# Minibinder substitutions against an HPr family phosphocarrier protein

The binder covers a largely helical face of its target, an HPr family phosphocarrier protein. Leucine and valine side chains give this surface a hydrophobic character, and polar side chains and exposed backbone offer hydrogen bonds. The binder is a helical protein of 90 residues. All structures and binding effects described here are computed, and none is measured.

Target sequence: MISKKVTIKNPTGLHLRPAGLFCKMALEYESKITFRYRESEGNAKSVLSVLGACIKSGDTIEIVCEGKDESKALDAMVELVESGIGE

Starting binder sequence: MSRKERKEKIEKRANELFFKILESGGEEYLENIPDGKAEKYFDKIKDKRLKKYVKEFLENLVKEMGFYKNLSEEQKRLVKMLEKLLKRLQ

A model of the two together, with the target as the first chain:
């Protein structure tokens, strides 16, 4: 199990299209992928969980990956967030 | 059926609906969810099938938030707005 904190830089936060891209990337990996935000934990493979968290631009989340491909999954998720999630 | 299994079923269905909505070019109708304008954009949907998908997606979003122990103020506002819209559509 590995994790990393990332700051959401895109202007809309994890809303709608960024939430979909975040979820779609998570679905590419076998590892369990969760995110921690405000003492809560969400399922990165669930668009409802991502949207329902109401994560805004400038917020920090912790992405947690656990599984055979956890290192690749974490790297991909972090790179996606740091790239501005298609914005 | 366990609480975990119900949550997983809701989440899986919502993913299917979300990507169907995106494939139909309907992302604008979901765009307003965090800023409280879902009712306005929902009423603009002309395609009956798309409107049905969006309605079901929003229903699943409210159900998902019912699994949270504590809601932030932003999440509470979102739930209130969605519940008002969905009650109007019944």
């Amino acid at each position: 199990m590995i994790s990393k904190k990332v700051t959401i830089k895109n202007p809309t936060g994890l809303h709608l299209r960024p939430a979909g891209l975040f979820c779609k990337m998570a679905l590419e990996y076998e590892s369990k992928i969760t995110f921690r935000y405000r003492e809560s934990e969400g399922n990165a493979k669930s668009v409802l969980s991502v949207l329902g968290a109401c994560i805004k631009s400038g917020d920090t989340i912790e992405i947690v990956c656990e599984g055979k491909d956890e290192s690749k999954a974490l790297d991909a998720m972090v790179e996606l967030v740091e790239s501005g999630i298609g914005e | 059926m366990s609480r975990k299994e119900r949550k997983e079923k809701i989440e899986k269905r919502a993913n299917e609906l979300f990507f169907k909505i995106l494939e139909s070019g309907g992302e604008e109708y979901l765009e307003n969810i965090p800023d409280g304008k879902a009712e306005k954009y929902f009423d603009k949907i002309k395609d009956k099938r798309l409107k049905k998908y969006v309605k079901e997606f929003l229903e699943n979003l409210v159900k998902e938030m019912g699994f949270y122990k504590n809601l932030s103020e932003e999440q509470k506002r979102l739930v209130k707005m969605l519940e008002k819209l969905l009650k109007r559509l019944q």

Each candidate is built from and compared with the parent sequence, meaning the best design up to that point.

## L to R at position 78

Binder L78, in helix 5, only grazes target C54. With R in its place, predicted binding strength seems level with the parent sequence. R78 hydrogen bonds to the backbone of target L51, but binder F18 and P34 lose their contacts with target G20 and H15, respectively. These changes may cancel out, and the substitution is not kept.

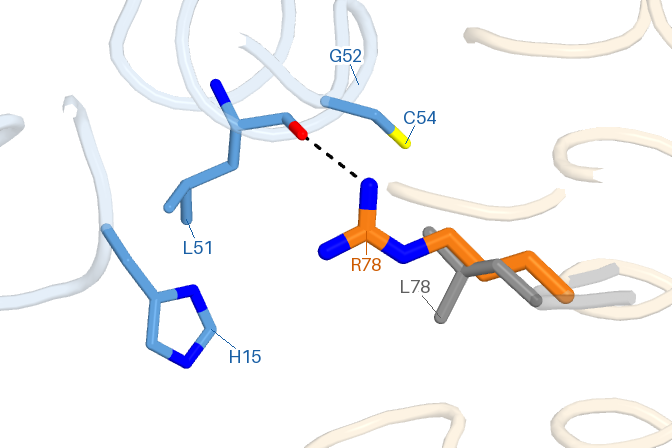
L to R at position 78, with the old side chain in gray, the new one in orange and target H15, L51, G52 and C54 in blue. Only one of the repeated predictions is pictured each time, with dashes for its possible hydrogen bonds; the text counts only contacts that most of the models share.

## L to Q at position 30, E to H at 31, L to V at 61

Binder L30 and E31 rest on target L16, E31 makes a backbone hydrogen bond to target H15, and binder L61 lies against target L48. Together, these substitutions are a large setback for predicted binding. The binder shifts, with Q30 meeting target R17, while H31 and V61 only skim target T12 and L48. Poorer cover of the target leucines is a plausible cause, though no single substitution can be blamed.

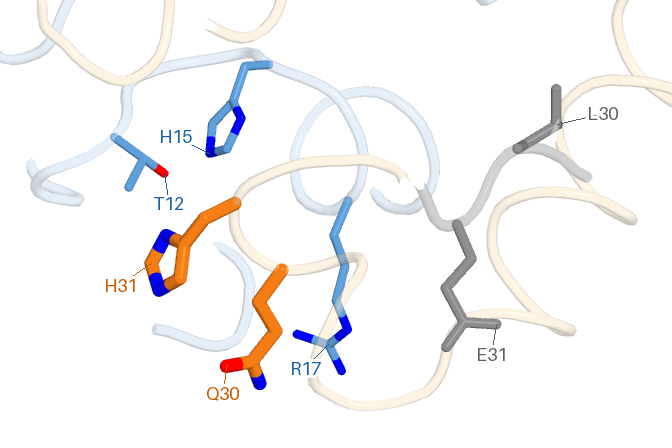
L to Q at position 30 and E to H at position 31 near target T12, H15 and R17, with the old binder laid onto the new pose.

## K to E at position 9

Binder K9, in helix 1, has no lasting contact with the target. Relative to the parent sequence, E is predicted to leave complex formation unaffected. E9 also stays clear of the target, which probably explains why reversing the charge matters so little.

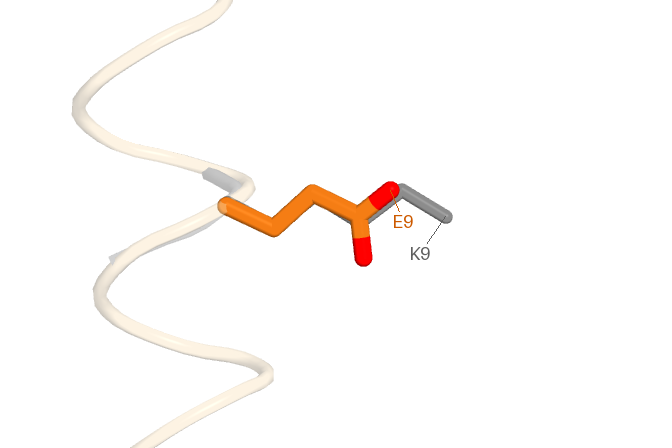
K to E at position 9, with no target residue close enough to draw.

## E to Y at position 74

Binder E74, in helix 5, lies against target C54 and K56 and forms a salt bridge with the lysine. For the Y candidate, computed binding is on a par with the parent sequence. Y74 only brushes C54. Elsewhere, binder F19 and L22 pick up target C23 and R17, while binder F57 loses target V47 and L51, so gains may offset losses.

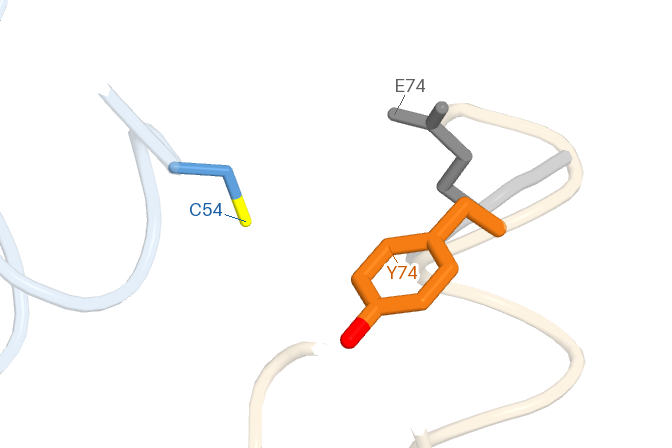
E to Y at position 74 near target C54, with the old binder laid onto the new pose.

## F to L at position 19

Binder F19, in helix 1, lightly touches target G20 and K24. With L here, predicted binding stays put. L19 has no steady partner, and binder Y68 gains a hydrogen bond to the backbone of target S49. The ring apparently contributes little in this parent sequence.

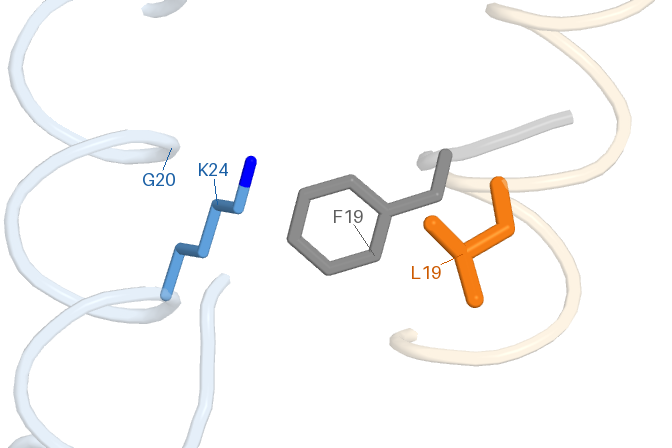
F to L at position 19, shown with target G20 and K24.

## N to Q at position 15

Binder N15, in helix 1, hydrogen bonds to the backbone of target K45 and V47. When it becomes Q, the predicted outcome for binding is a decline. Q15 retains these bonds and adds packing against V47, so the contacts do not explain the loss. The extra methylene may make the same backbone groups harder to reach without strain.

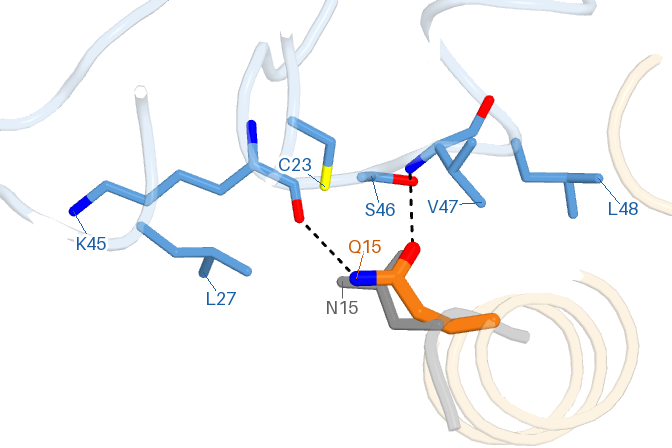
N to Q at position 15, with target residues including K45, S46 and V47.

## E to Q at position 74

This substitution removes the charge with which binder E74 pairs with target K56. Modelled binding strength seems level with the parent sequence. Q74 makes only glancing contact with target C54 and K56. Together with the Y candidate, this suggests that the salt bridge adds little, as is common when water competes for charged groups.

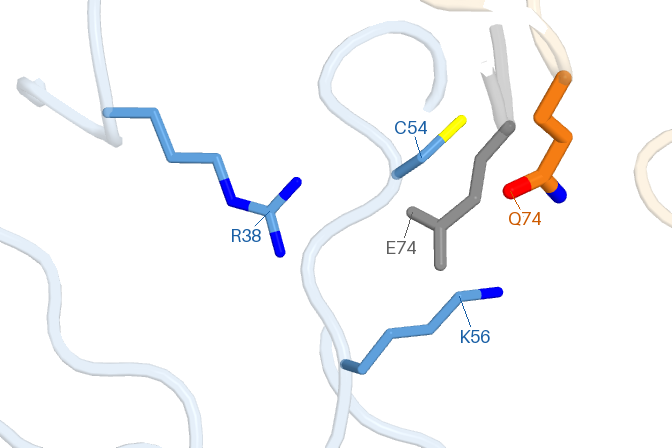
E to Q at position 74, shown with target R38, C54 and K56.

## L to F at position 78

Binder L78 scarcely reaches target C54. Introduced here, F is an improvement for predicted binding, and this candidate becomes the parent sequence. F78 settles against C54, and binder Y68 gains a hydrogen bond to the backbone of target A53, although binder P34 loses target H15. The broad ring likely fits the fairly nonpolar cysteine better than L or R does.

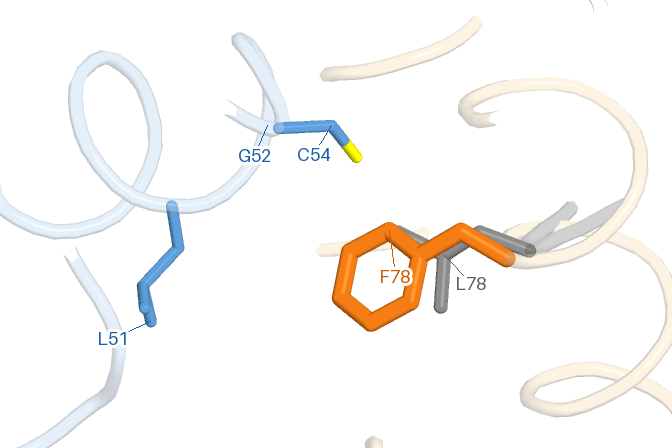
L to F at position 78, shown with target L51, G52 and C54.

## E to G at position 64

Binder E64, in helix 4, leans on target L48. Relative to the parent sequence, G is expected to leave complex formation unchanged. G64 hardly meets L48, and binder F57 loses it too. Binder E11 gains a hydrogen bond to target S49 and binder P34 returns to target H15, which may compensate.

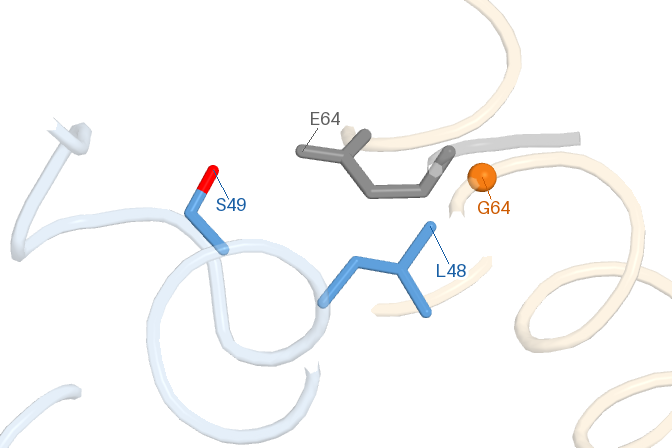
E to G at position 64, shown with target L48 and S49.

## N to Y at position 15

Here Y replaces the small amide with which binder N15 holds the backbone of target K45 and V47. The result for predicted binding is a large loss relative to the parent sequence. Y15 lies against target C23 and L27 instead, and binder Y68 loses its bond to target A53. The new packing seems a poor exchange for backbone hydrogen bonds.

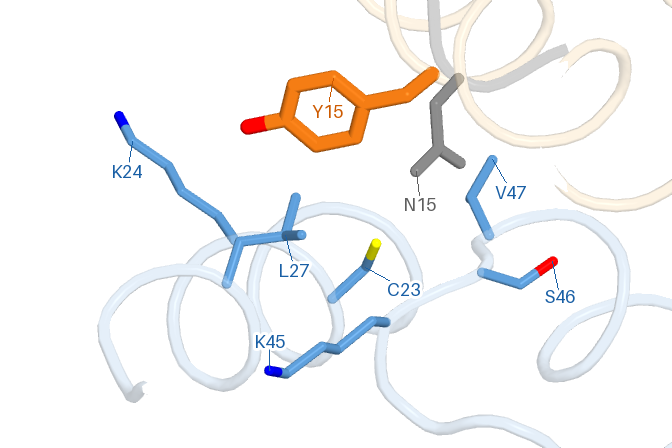
N to Y at position 15, with target residues including C23, L27, K45 and V47.

## F to D at position 19, F to L at 57, E to V at 74

In the parent sequence, binder F19 rests on target K24, F57 covers target V47, L48 and L51, and E74 pairs with target K56. With these substitutions, predicted binding goes down sharply. The candidate cannot be placed reliably on the target, so its contacts are unknown. Shrinking F57 over a hydrophobic patch or putting a charge at position 19 could be responsible, but the effects are not separated.

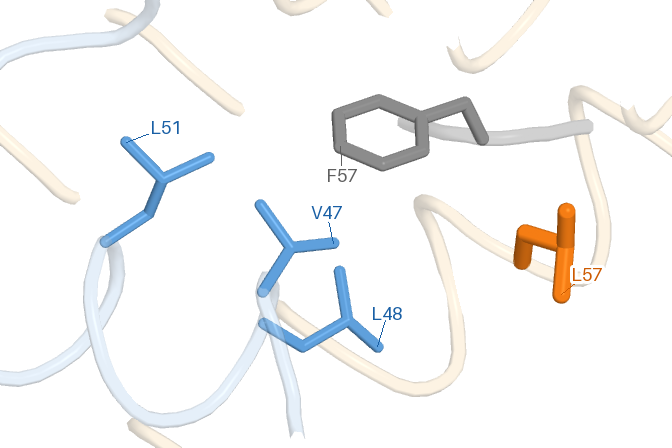
F to L at position 57 near target V47, L48 and L51, with the candidate laid onto the earlier design's pose.

## L to I at position 61

Binder L61, in helix 4, sits against target L48 and L51. When it becomes I, the computed outcome for binding is a decline. I61 keeps L48 but loses L51, and binder Y68 and F78 lose contacts along target G52, A53 and C54. Like the V tried earlier, I branches next to the backbone, which may suit this helical site poorly.

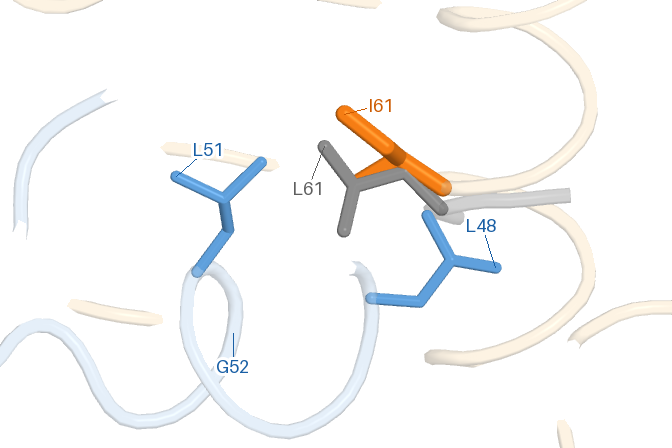
L to I at position 61, shown with target L48, L51 and G52.

## A to G at position 14

Binder A14, in helix 1, presses its methyl group against target L48. Predicted binding strength for the G candidate seems higher than for the parent sequence, and the substitution is carried forward. G14 only grazes target V47 and L48. Binder E11 gains a hydrogen bond to target N43, and binder P34 and E64 meet target H15 and S49, while binder Y68 loses its bond to target A53. Although glycine usually destabilizes helices, removing the methyl may let the surrounding interface seat better.

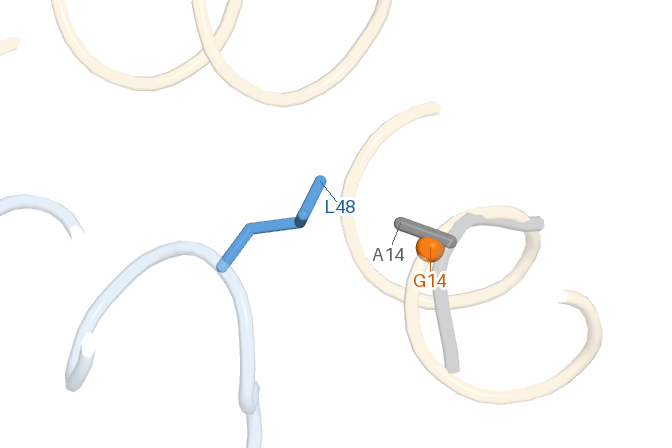
A to G at position 14, shown with target L48.

## F to W at position 19, P to L at 34, L to Y at 61

Binder F19, P34 and L61 touch target K24, H15 and L48, respectively. Introduced together, the substitutions are an improvement for modelled binding, and all enter the parent sequence. Each larger residue keeps the old partner and reaches further across the target: W19 adds G20, L34 adds L51, and Y61 adds L51 and G52. Binder F18 also reaches L51. Fuller burial of that leucine and the target glycines probably helps, but no substitution can be credited alone.

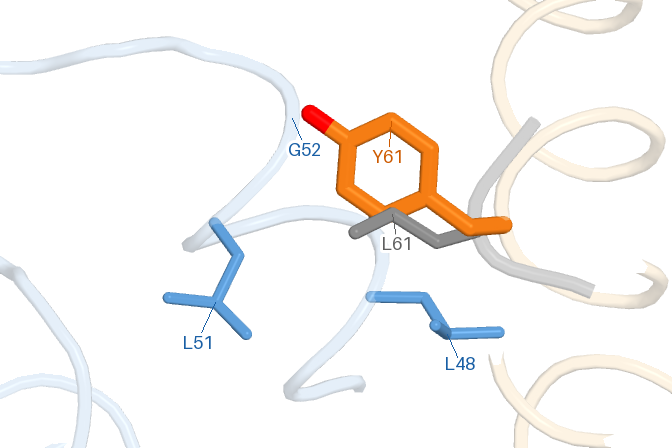
L to Y at position 61, shown with target L48, L51 and G52.

## E to D at position 31, E to Y at 64, Y to F at 68

Binder E31 contacts target L16, and E64 contacts target L48 and S49. Binder Y68, in a loop, rests on target S40 and A53 and hydrogen bonds to the S49 backbone. The substitutions are predicted to leave complex formation unaffected and are not kept. D31 and Y64 add hydrogen bonds to target H15 and S49, while F68 trades its hydrogen bond for packing on target S49 and G52. The new polar contacts may only repay the cost of displacing water.

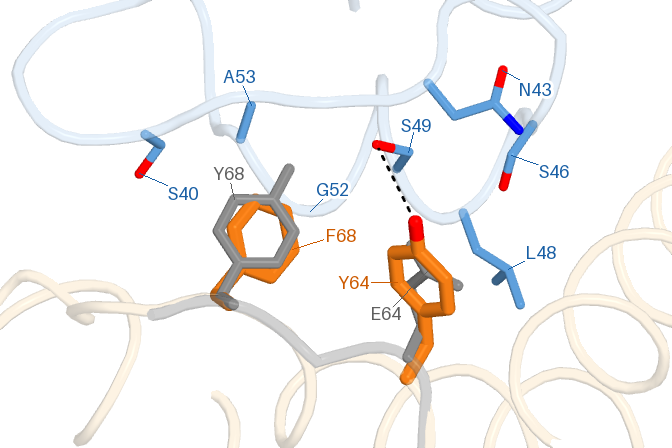
Y to F at position 68 and E to Y at position 64, with target residues including S40, L48, S49, G52 and A53.

## L to I at position 30

Binder L30, in helix 2, nestles against target L16. For the I candidate, the result is a large loss of predicted binding relative to the parent sequence. I30 scarcely reaches L16, and binder E27 and Y61 lose packing on target R17 and L51, although binder E64 gains hydrogen bonds. Since I is as hydrophobic as L, shape is the likely issue.

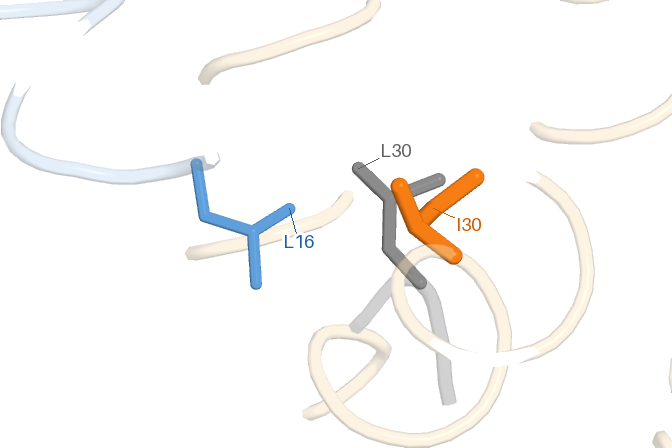
L to I at position 30, shown with target L16.

## A to N at position 38

Binder A38, in helix 3, makes no persistent contact with the target. With N here, computed binding stays put. N38 finds no partner either, which likely explains the tolerance. Nearby, binder D35 gains target H15 while binder L34 loses target L51.

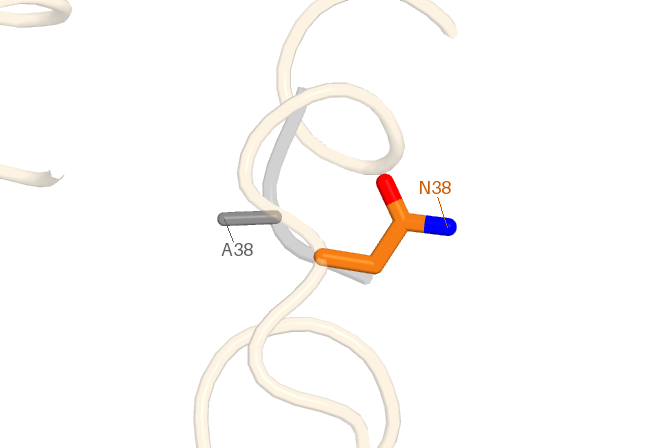
A to N at position 38, with no target residue close enough to draw.

## N to D at position 15, L to K at 34, Y to S at 68

Binder N15 bonds to the backbone of target K45 and V47, L34 covers target H15 and L51, and Y68 engages target S40, S49 and A53. With these substitutions, the predicted outcome for binding is a steep decline. D15 hydrogen bonds to target S46 and the backbone of V47 and L48, but K34 and S68 have no stable contacts. Lost packing and the cost of burying a charge may both contribute.

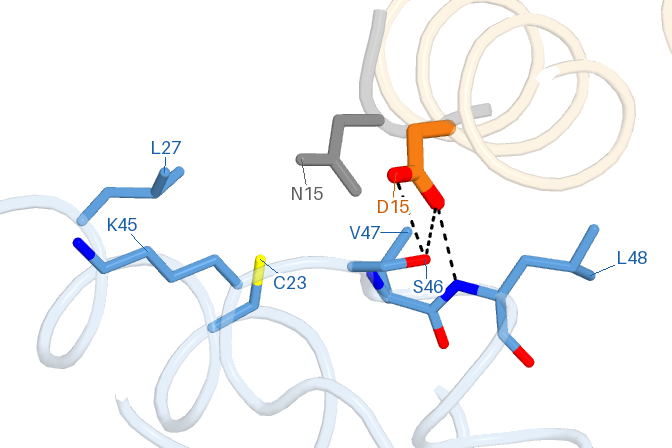
N to D at position 15, with target residues including K45, S46, V47 and L48.

## The resulting design and what the target favors

The best design carries A to G at position 14, F to W at 19, P to L at 34, L to Y at 61 and L to F at 78. Its predicted binding is far better than that of the starting sequence, and its interface is modelled with confidence.

Final binder sequence: MSRKERKEKIEKRGNELFWKILESGGEEYLENILDGKAEKYFDKIKDKRLKKYVKEFLENYVKEMGFYKNLSEEQKRFVKMLEKLLKRLQ

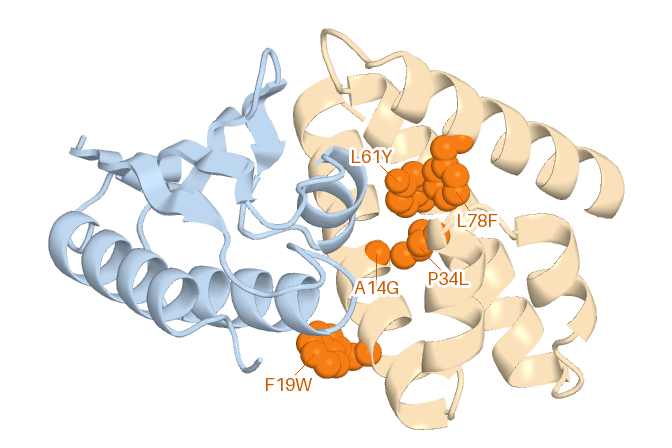
The whole final complex, with the target in pale blue, the binder in pale orange and the side chains that differ from the start as orange spheres.

The predictions favor closely fitted nonpolar cover over target L16, V47, L48 and L51, supported by hydrogen bonds to the target backbone. Single substitutions give the clearest preferences in the binder: a short amide, N, at position 15 for the backbone of target K45 and V47, L at 30 against target L16, G at 14 beside target L48, and an aromatic F at 78 against target C54. The bulky binder residues W19, L34 and Y61 are favored as a set. Binder F18 and F57 also lie on the hydrophobic patch, although neither is tested alone.

Binder positions 9, 38, 64 and 74 tolerate the single substitutions tried, and extra hydrogen bonds do not reliably improve predicted binding. The predictions disfavor longer or bulkier residues at binder position 15, I at 30 or 61, and combinations that replace packing residues with smaller or charged ones.